The target was a response regulator transcription factor from Streptomyces, possibly one domain of it: MHTEDRPTPSWMAALAKVGRLTAREQEVFLLLADGPTNGEIAERLFITERTVRAHVVSILAKLGLWSRLKACLAAAAYTQTTTPTLAEAG
The binder was a nanobody, with both chains numbered sequentially as shown; its starting sequence was: QVQLVESGGGLVQAGGSLRLSCAASGFTYRILAMAWYRQAPGKEREWVAAITLLSEEIKYADSVKGRFTISRDNAKNTVYLQMNSLKPEDTAVYYCYVLARREYWGQGTQVTVSA

A model of the two together, with the target as the first chain:
Amino acid sequence: MHTEDRPTPSWMAALAKVGRLTAREQEVFLLLADGPTNGEIAERLFITERTVRAHVVSILAKLGLWSRLKACLAAAAYTQTTTPTLAEAG
Amino acid sequence: QVQLVESGGGLVQAGGSLRLSCAASGFTYRILAMAWYRQAPGKEREWVAAITLLSEEIKYADSVKGRFTISRDNAKNTVYLQMNSLKPEDTAVYYCYVLARREYWGQGTQVTVSA
């Protein structure tokens, strides 16, 4: 047993698991960064709110998060720690 | 900073074709979706065609299926709308839409289809 605590905040550990999300789940996850409603996500991705809810449930399960708030925090952190893709041509 | 450069609009007779382009630049976040919307006078803006970038899903409004094709150039963050068999009902201002953390809209380009 280490002399210091081992628990990593749940949403920080979630960042290592983003690769487990499907491509659609990653799209939903990345949109969570600004705390949108399910309706806003649905409109932006051209899917239904029911489908968004199913994706959020799956995202929480795959990332080991217990709440939407934690998923939003993880998404915001993930977006800031990932190098943005530069647009190569205008 | 963020720039959407639209081109390809104009006047065309019914049955004709136009190709719209929208080049996106200056984004610091990953682009998640690109789409075309249109707004005819006195009507609400409606989506026409969309492509999601990670999942690579393409969707069309029923009114344009089989006539319009959305595509993109992955290397250039450019989205296209090939519009064939144009009808007077397709007359509208067409807007480029880019989703990256938030929504970005182009200035719009006029498409006029004469009978």
Structures and outcomes alike were computed: every effect below reflects how a structure prediction model scored the interface, and none has been confirmed by experiment.

The first mutant combined Ser55→Ala and Lys59→Glu, both in CDR2, and was inferior to the starting design by the score, so neither was kept. Ser55 had hydrogen-bonded to target Glu27 through both backbone and side chain, and the Lys59 side chain had bonded to the backbone of target Phe46. The model could not place the new residues reliably. Alanine has no hydroxyl, so loss of the Ser55 side-chain bond may have contributed, but the pair was not separated.

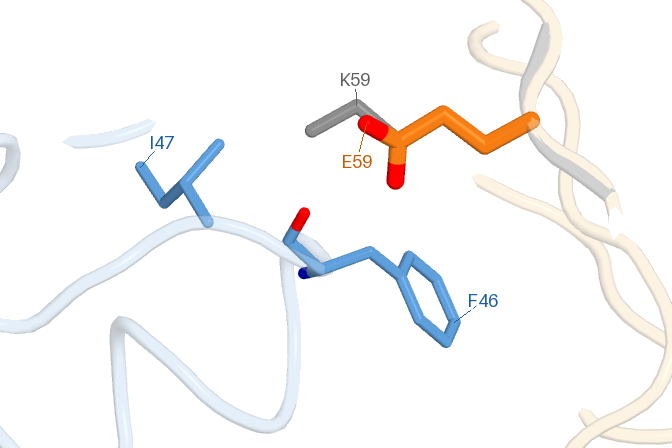
Close-up of Lys59→Glu laid onto the earlier pose, with the old side chain in gray, the new one in orange and target residues Phe46 and Ile47 in blue. In every panel, a dashed line is a polar contact in that particular model; the text goes by what most predictions agree on, which may be fewer bonds.

Leu54→Met in CDR2 and Glu103→Asp in CDR3 were tested together next, and this mutant was predicted to bind more tightly than the starting design; it became the running best. Met54 kept the backbone hydrogen bond to target Glu27 and added contact with Gln26. At 103, glutamate had only rested against target Arg44, whereas aspartate formed a salt bridge with it. That pairing of opposite charges probably helped, although the share of each substitution is unknown.

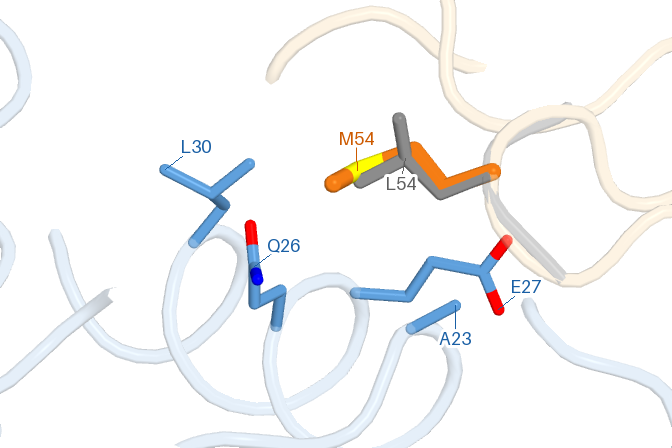
Close-up of Leu54→Met with target residues Ala23, Gln26, Glu27 and Leu30.

Arg30→Met, Ala50→Tyr and Met54→Tyr followed as a triple mutant, predicted to bind far more weakly than the running best, which stayed unchanged. Arg30 had lain against target Leu86, Ala50 against Phe46, and Met54 against Gln26 and Glu27. No trustworthy arrangement emerged for the replacements. Tyrosine is much larger than alanine, so crowding beside Phe46 is one plausible cause.

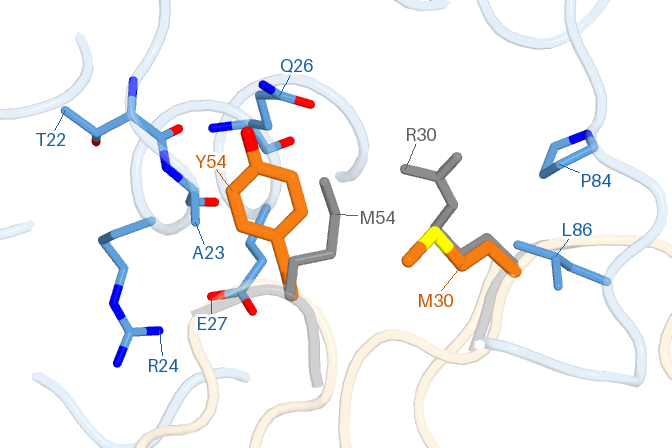
Close-up of Met54→Tyr and Arg30→Met laid onto the earlier pose, with target residues including Arg24, Glu27 and Leu86.

The next mutant carried Thr52→Arg, Met54→Phe, Glu57→Asp and Leu99→Tyr. By the score it was far inferior to the running best, and all four were dropped. Thr52 had made only light contact with target Arg24, Glu27 and Leu45; Glu57 had formed a salt bridge with Arg24, and Leu99 had covered Leu31 and Arg44. The new contacts could not be modelled with confidence. A stiff aromatic ring may have suited the Met54 site less well than methionine's flexible chain.

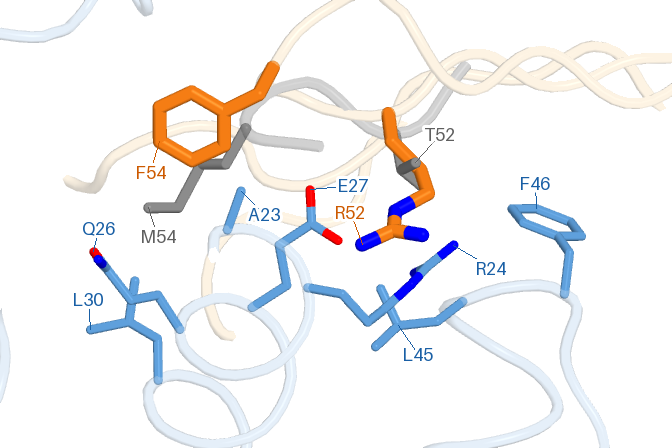
Close-up of Met54→Phe and Thr52→Arg laid onto the earlier pose, with target residues including Arg24, Glu27, Leu30 and Leu45.

With Thr52→Tyr and Leu99→Thr, the mutant was predicted to bind more weakly than the running best, and was set aside. Yet Tyr52 contacted target Arg24, Glu27, Leu45 and Phe46 more fully than threonine had, and its side chain hydrogen-bonded to the backbone of Leu45. Thr99 kept only light contact with Leu31 and Arg44. Elsewhere, the Arg101 backbone gained a bond to Arg44 while Ser55 lost its packing on Arg24. On balance, these contacts do not explain the decline.

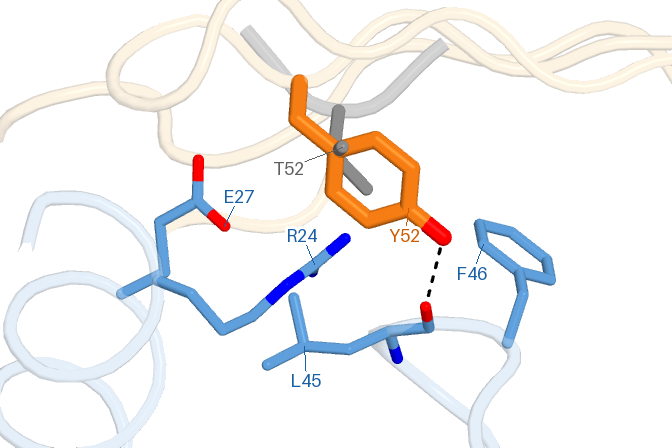
Close-up of Thr52→Tyr with target residues Arg24, Glu27, Leu45 and Phe46.

Arg30→Val, Met54→Tyr and Arg101→Lys came next, in a mutant that scored far below the running best and was not carried forward. Arg101, in CDR3, had formed a salt bridge with target Asp34, and Met54 had bonded to Glu27 through its backbone. The altered side chains had no dependable placement. Lysine preserves the positive charge at 101, so charge alone cannot account for the loss; the bulky ring at 54 may have contributed.

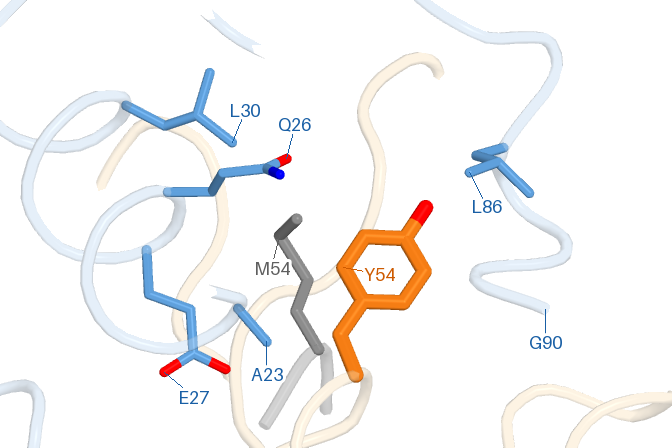
Close-up of Met54→Tyr laid onto the earlier pose, with target residues including Ala23, Gln26, Glu27 and Leu30.

A quadruple mutant joined Phe27→Met and Thr28→Asn in CDR1 to Thr52→Ala and Ser55→Glu in CDR2. It was inferior to the running best, which was retained. The binder shifted on the target: Glu55 lost the hydrogen bonds to target Glu27 and moved against Ile47, while Ala52 contacted Phe46. Met54 also lost its backbone bond to Glu27, though Arg30 gained a salt bridge there. Residues 27 and 28 had touched the target only lightly. Repulsion between Glu55 and Glu27 could have driven the shift.

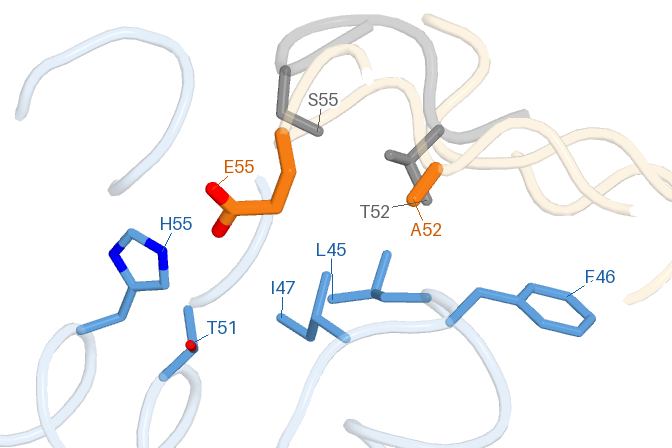
Close-up of Ser55→Glu and Thr52→Ala, the old binder laid onto the new pose, with target residues including Leu45, Phe46 and Ile47.

For Arg30→Lys, Thr52→Glu and Leu99→Arg combined, the prediction was much weaker binding than the running best, and none was adopted. Leu99 had sat against target Leu31 and Arg44, and Thr52 near Glu27. The model offered no reliable view of the new contacts. Like charges repel, which may have counted against Arg99 beside Arg44 and Glu52 near Glu27.

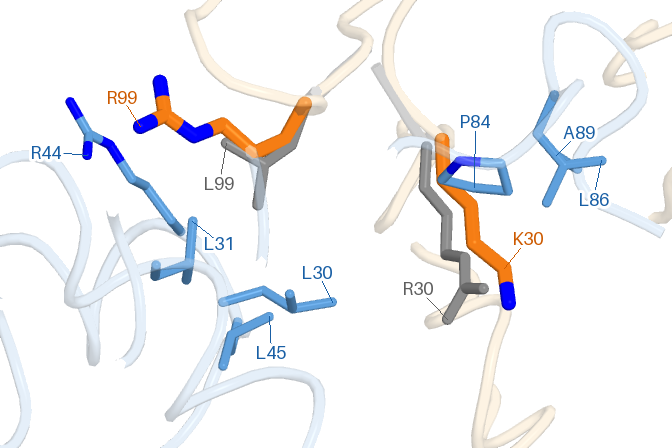
Close-up of Leu99→Arg and Arg30→Lys laid onto the earlier pose, with target residues including Leu31, Arg44 and Leu86.

Phe27→Tyr, Ser55→Asn and Asp103→Thr made a mutant far inferior to the running best by the score, leaving that design in place. Phe27 had merely grazed target Leu86 and Ala87, but Ser55 had bonded to Glu27 and Asp103 had paired with Arg44. How the replacements sat remained uncertain. Threonine is uncharged and cannot form the Asp103 salt bridge, a likely part of the loss.

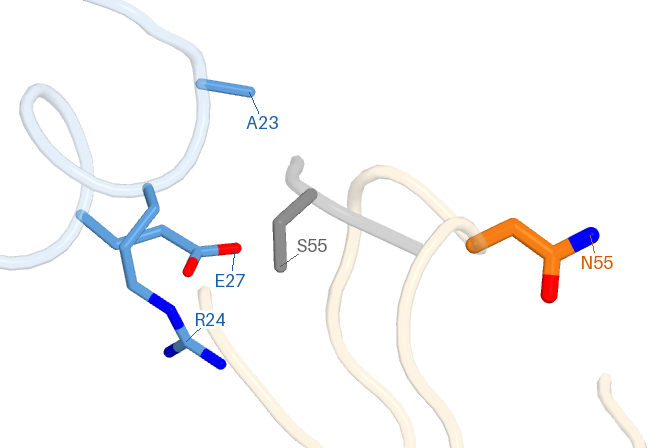
Close-up of Ser55→Asn laid onto the earlier pose, with target residues Ala23, Arg24 and Glu27.

The mutant with Ile31→Val, Ala33→Ser, Met54→Leu and Lys59→Arg was predicted to bind more weakly than the running best, and its substitutions were discarded. Ser33 gained a side-chain hydrogen bond to the backbone of target Arg44, and Arg59 kept the one to the backbone of Phe46. Leu54 retained its backbone bond to Glu27 but lost contact with Gln26, while Val31 lost a faint touch on Leu86. These small changes do not clearly explain the result.

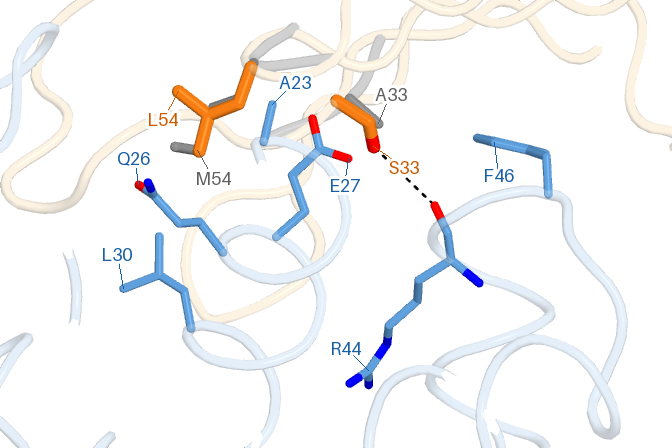
Close-up of Met54→Leu and Ala33→Ser with target residues including Gln26, Glu27, Arg44 and Phe46.

Leu53→Phe, Glu57→Ser and Leu99→Thr were then combined; this mutant was superior to the running best and replaced it. Phe53 touched target Glu27 as lightly as leucine had. Ser57 gave up the salt bridge with Arg24, and Thr99 stayed against Arg44 but left Leu31. The contacts therefore do not account for the gain, though they suggest that the Glu57 salt bridge was dispensable in this combination.

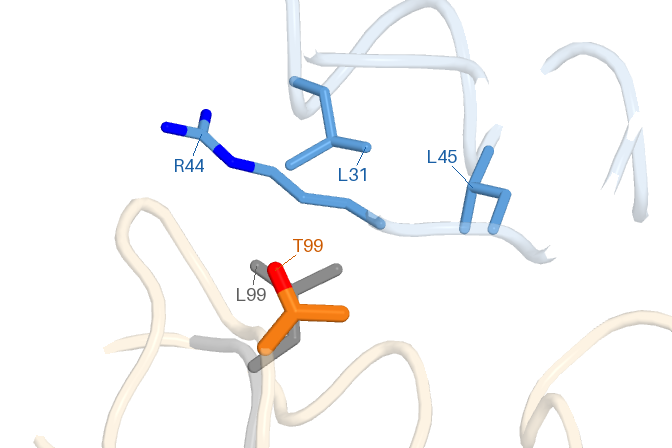
Close-up of Leu99→Thr with target residues Leu31, Arg44 and Leu45.

Thr52→Ser, Lys59→Asp and Ala100→Arg gave a mutant predicted to bind much more weakly than the running best, which did not change. The Lys59 side chain had hydrogen-bonded to the backbone of target Phe46, while Thr52 and Ala100 had made slight contacts. The substituted residues could not be positioned confidently. Aspartate is shorter than lysine and oppositely charged, so it may not have preserved that bond.

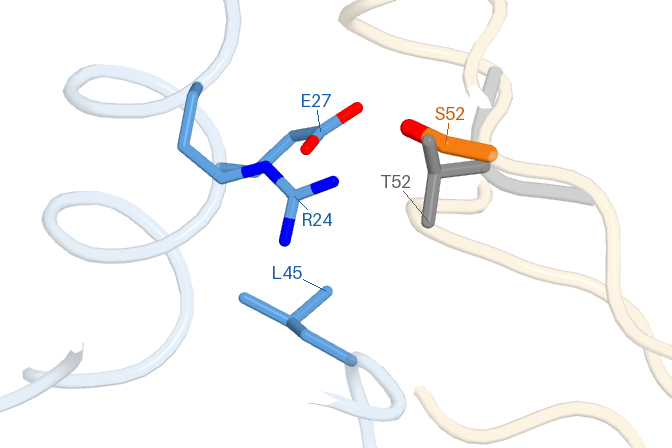
Close-up of Thr52→Ser laid onto the earlier pose, with target residues Arg24, Glu27 and Leu45.

Phe53→Tyr, Ser55→Ala, Lys59→Ser and Tyr97→Val were introduced together, and the score put this mutant far behind the running best; all were rejected. Ser55 had bonded to target Arg24 and Glu27, Lys59 to the backbone of Phe46, and Tyr97 had packed against Phe46. No firm structure was available for the new contacts. Alanine and serine are both shorter or less polar than what they replaced, so lost hydrogen bonds at 55 and 59 may be to blame.

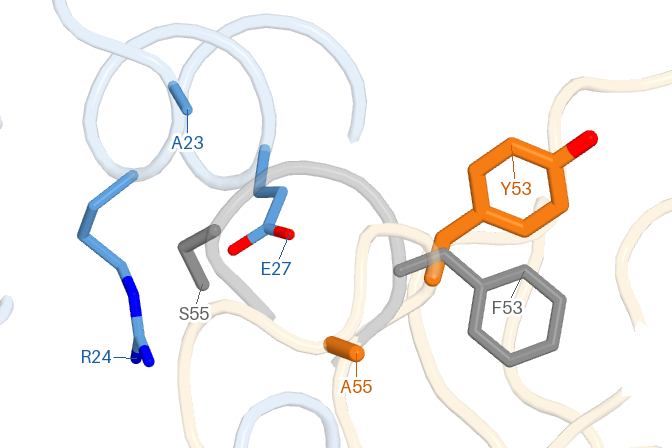
Close-up of Ser55→Ala and Phe53→Tyr laid onto the earlier pose, with target residues Ala23, Arg24 and Glu27.

Thr28→Ser, Leu32→Ile, Thr52→Pro and Tyr97→Asn formed another mutant far inferior to the running best, and none was retained. Leu32 had packed against target Leu30 and Leu31, and Tyr97 against Phe46; Thr28 and Thr52 had contributed little. The model was again unsure of the replacements. Asparagine is polar and lacks an aromatic ring, making it a doubtful partner for Phe46.

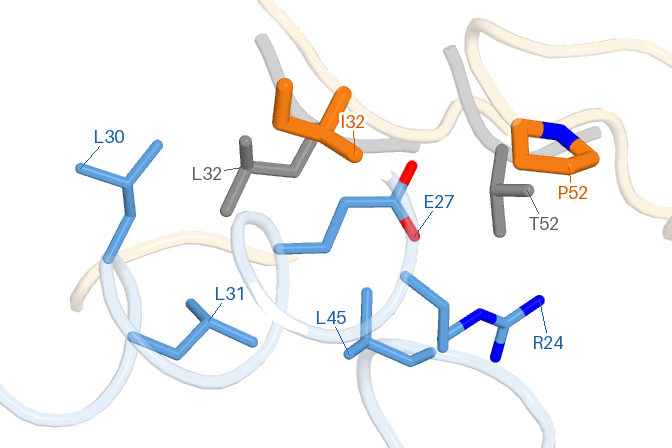
Close-up of Leu32→Ile and Thr52→Pro laid onto the earlier pose, with target residues including Glu27, Leu30, Leu31 and Leu45.

Tyr29→Met, Arg30→Pro and Leu32→Ala in CDR1 were joined by Thr52→Tyr in CDR2. The mutant was predicted to bind more tightly than the running best and took its place. Pro30 packed on target Leu30, Ala32 moved from Leu30 and Leu31 to Glu27, and Met29 kept only a light touch on Thr79. Tyr52 covered Glu27 and Leu45, with its side chain bonded to the backbone of Leu45. Thr99 and the Ala100 backbone also gained hydrogen bonds to Arg44. Tyrosine's combined bulk and polarity may have helped at 52, but the same residue had appeared in a weaker mutant, so the combination matters.

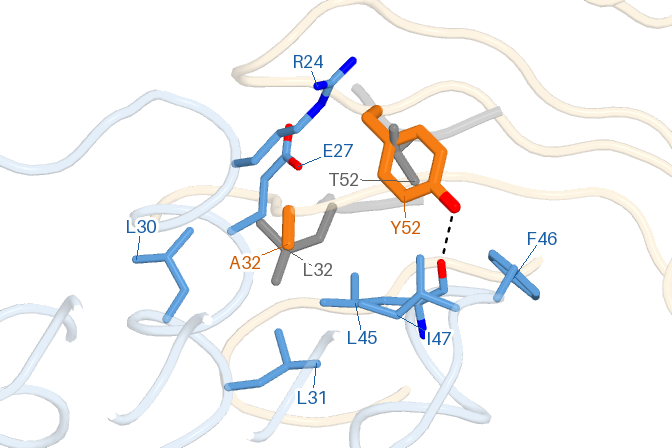
Close-up of Thr52→Tyr and Leu32→Ala with target residues including Glu27, Leu30, Leu31 and Leu45.

Ile31→Val, Ala32→Tyr, Ser55→Trp and Thr99→Lys produced a mutant predicted to bind far more weakly than the running best, which was kept. Ala32 had rested on target Glu27, Ser55 had bonded to Glu27 through backbone and side chain, and Thr99 had bonded to Arg44. Where the new side chains would lie was unclear. Lys99 would bring a positive charge towards Arg44, a probable source of repulsion.

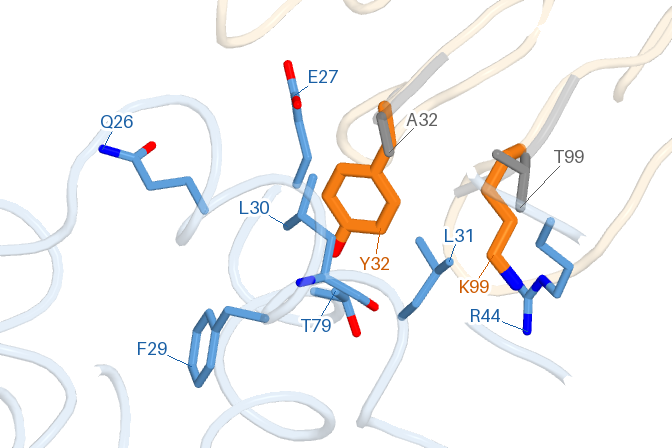
Close-up of Ala32→Tyr and Thr99→Lys laid onto the earlier pose, with target residues including Glu27, Leu30, Arg44 and Thr79.

The best design overall was thus the mutant that introduced Pro30 and Tyr52, which also carried Met54, Asp103, Phe53, Ser57 and Thr99 from earlier gains. It was predicted to bind far more tightly than the starting design, with moderate confidence in its modelled interface: QVQLVESGGGLVQAGGSLRLSCAASGFTMPIAAMAWYRQAPGKEREWVAAIYFMSESIKYADSVKGRFTISRDNAKNTVYLQMNSLKPEDTAVYYCYVTARRDYWGQGTQVTVSA

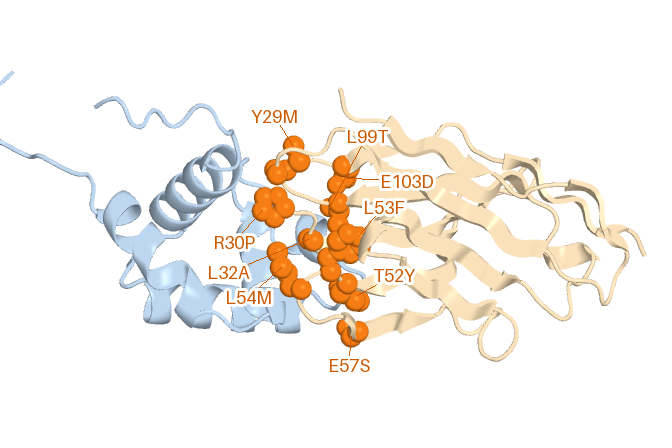
The whole final complex, with the target in pale blue, the binder in pale orange and the side chains that differ from the start as orange spheres.

The predictions favor a binder that surrounds target Phe46 with Ala35, Tyr37, Trp47, Ala50 and Tyr97. Of these, only 50 and 97 were varied: tyrosine at 50, and valine or asparagine at 97, appeared only in much weaker mutants. Position 54 favored flexible methionine over tyrosine or phenylalanine. Ser55 appears valuable for its bonds to Glu27, since alanine, asparagine, glutamate and tryptophan all featured in losing combinations. Lys59, bonded to the backbone of Phe46, likewise had no successful replacement. Near Arg44, the predictions favor Asp103 for its negative charge and a small polar Thr99, while arginine or lysine at 99 is best avoided. Arg101 is worth keeping for its salt bridge with Asp34. Tyr52 is promising but depends on its partners. Because substitutions were always tested in groups, each of these preferences remains provisional.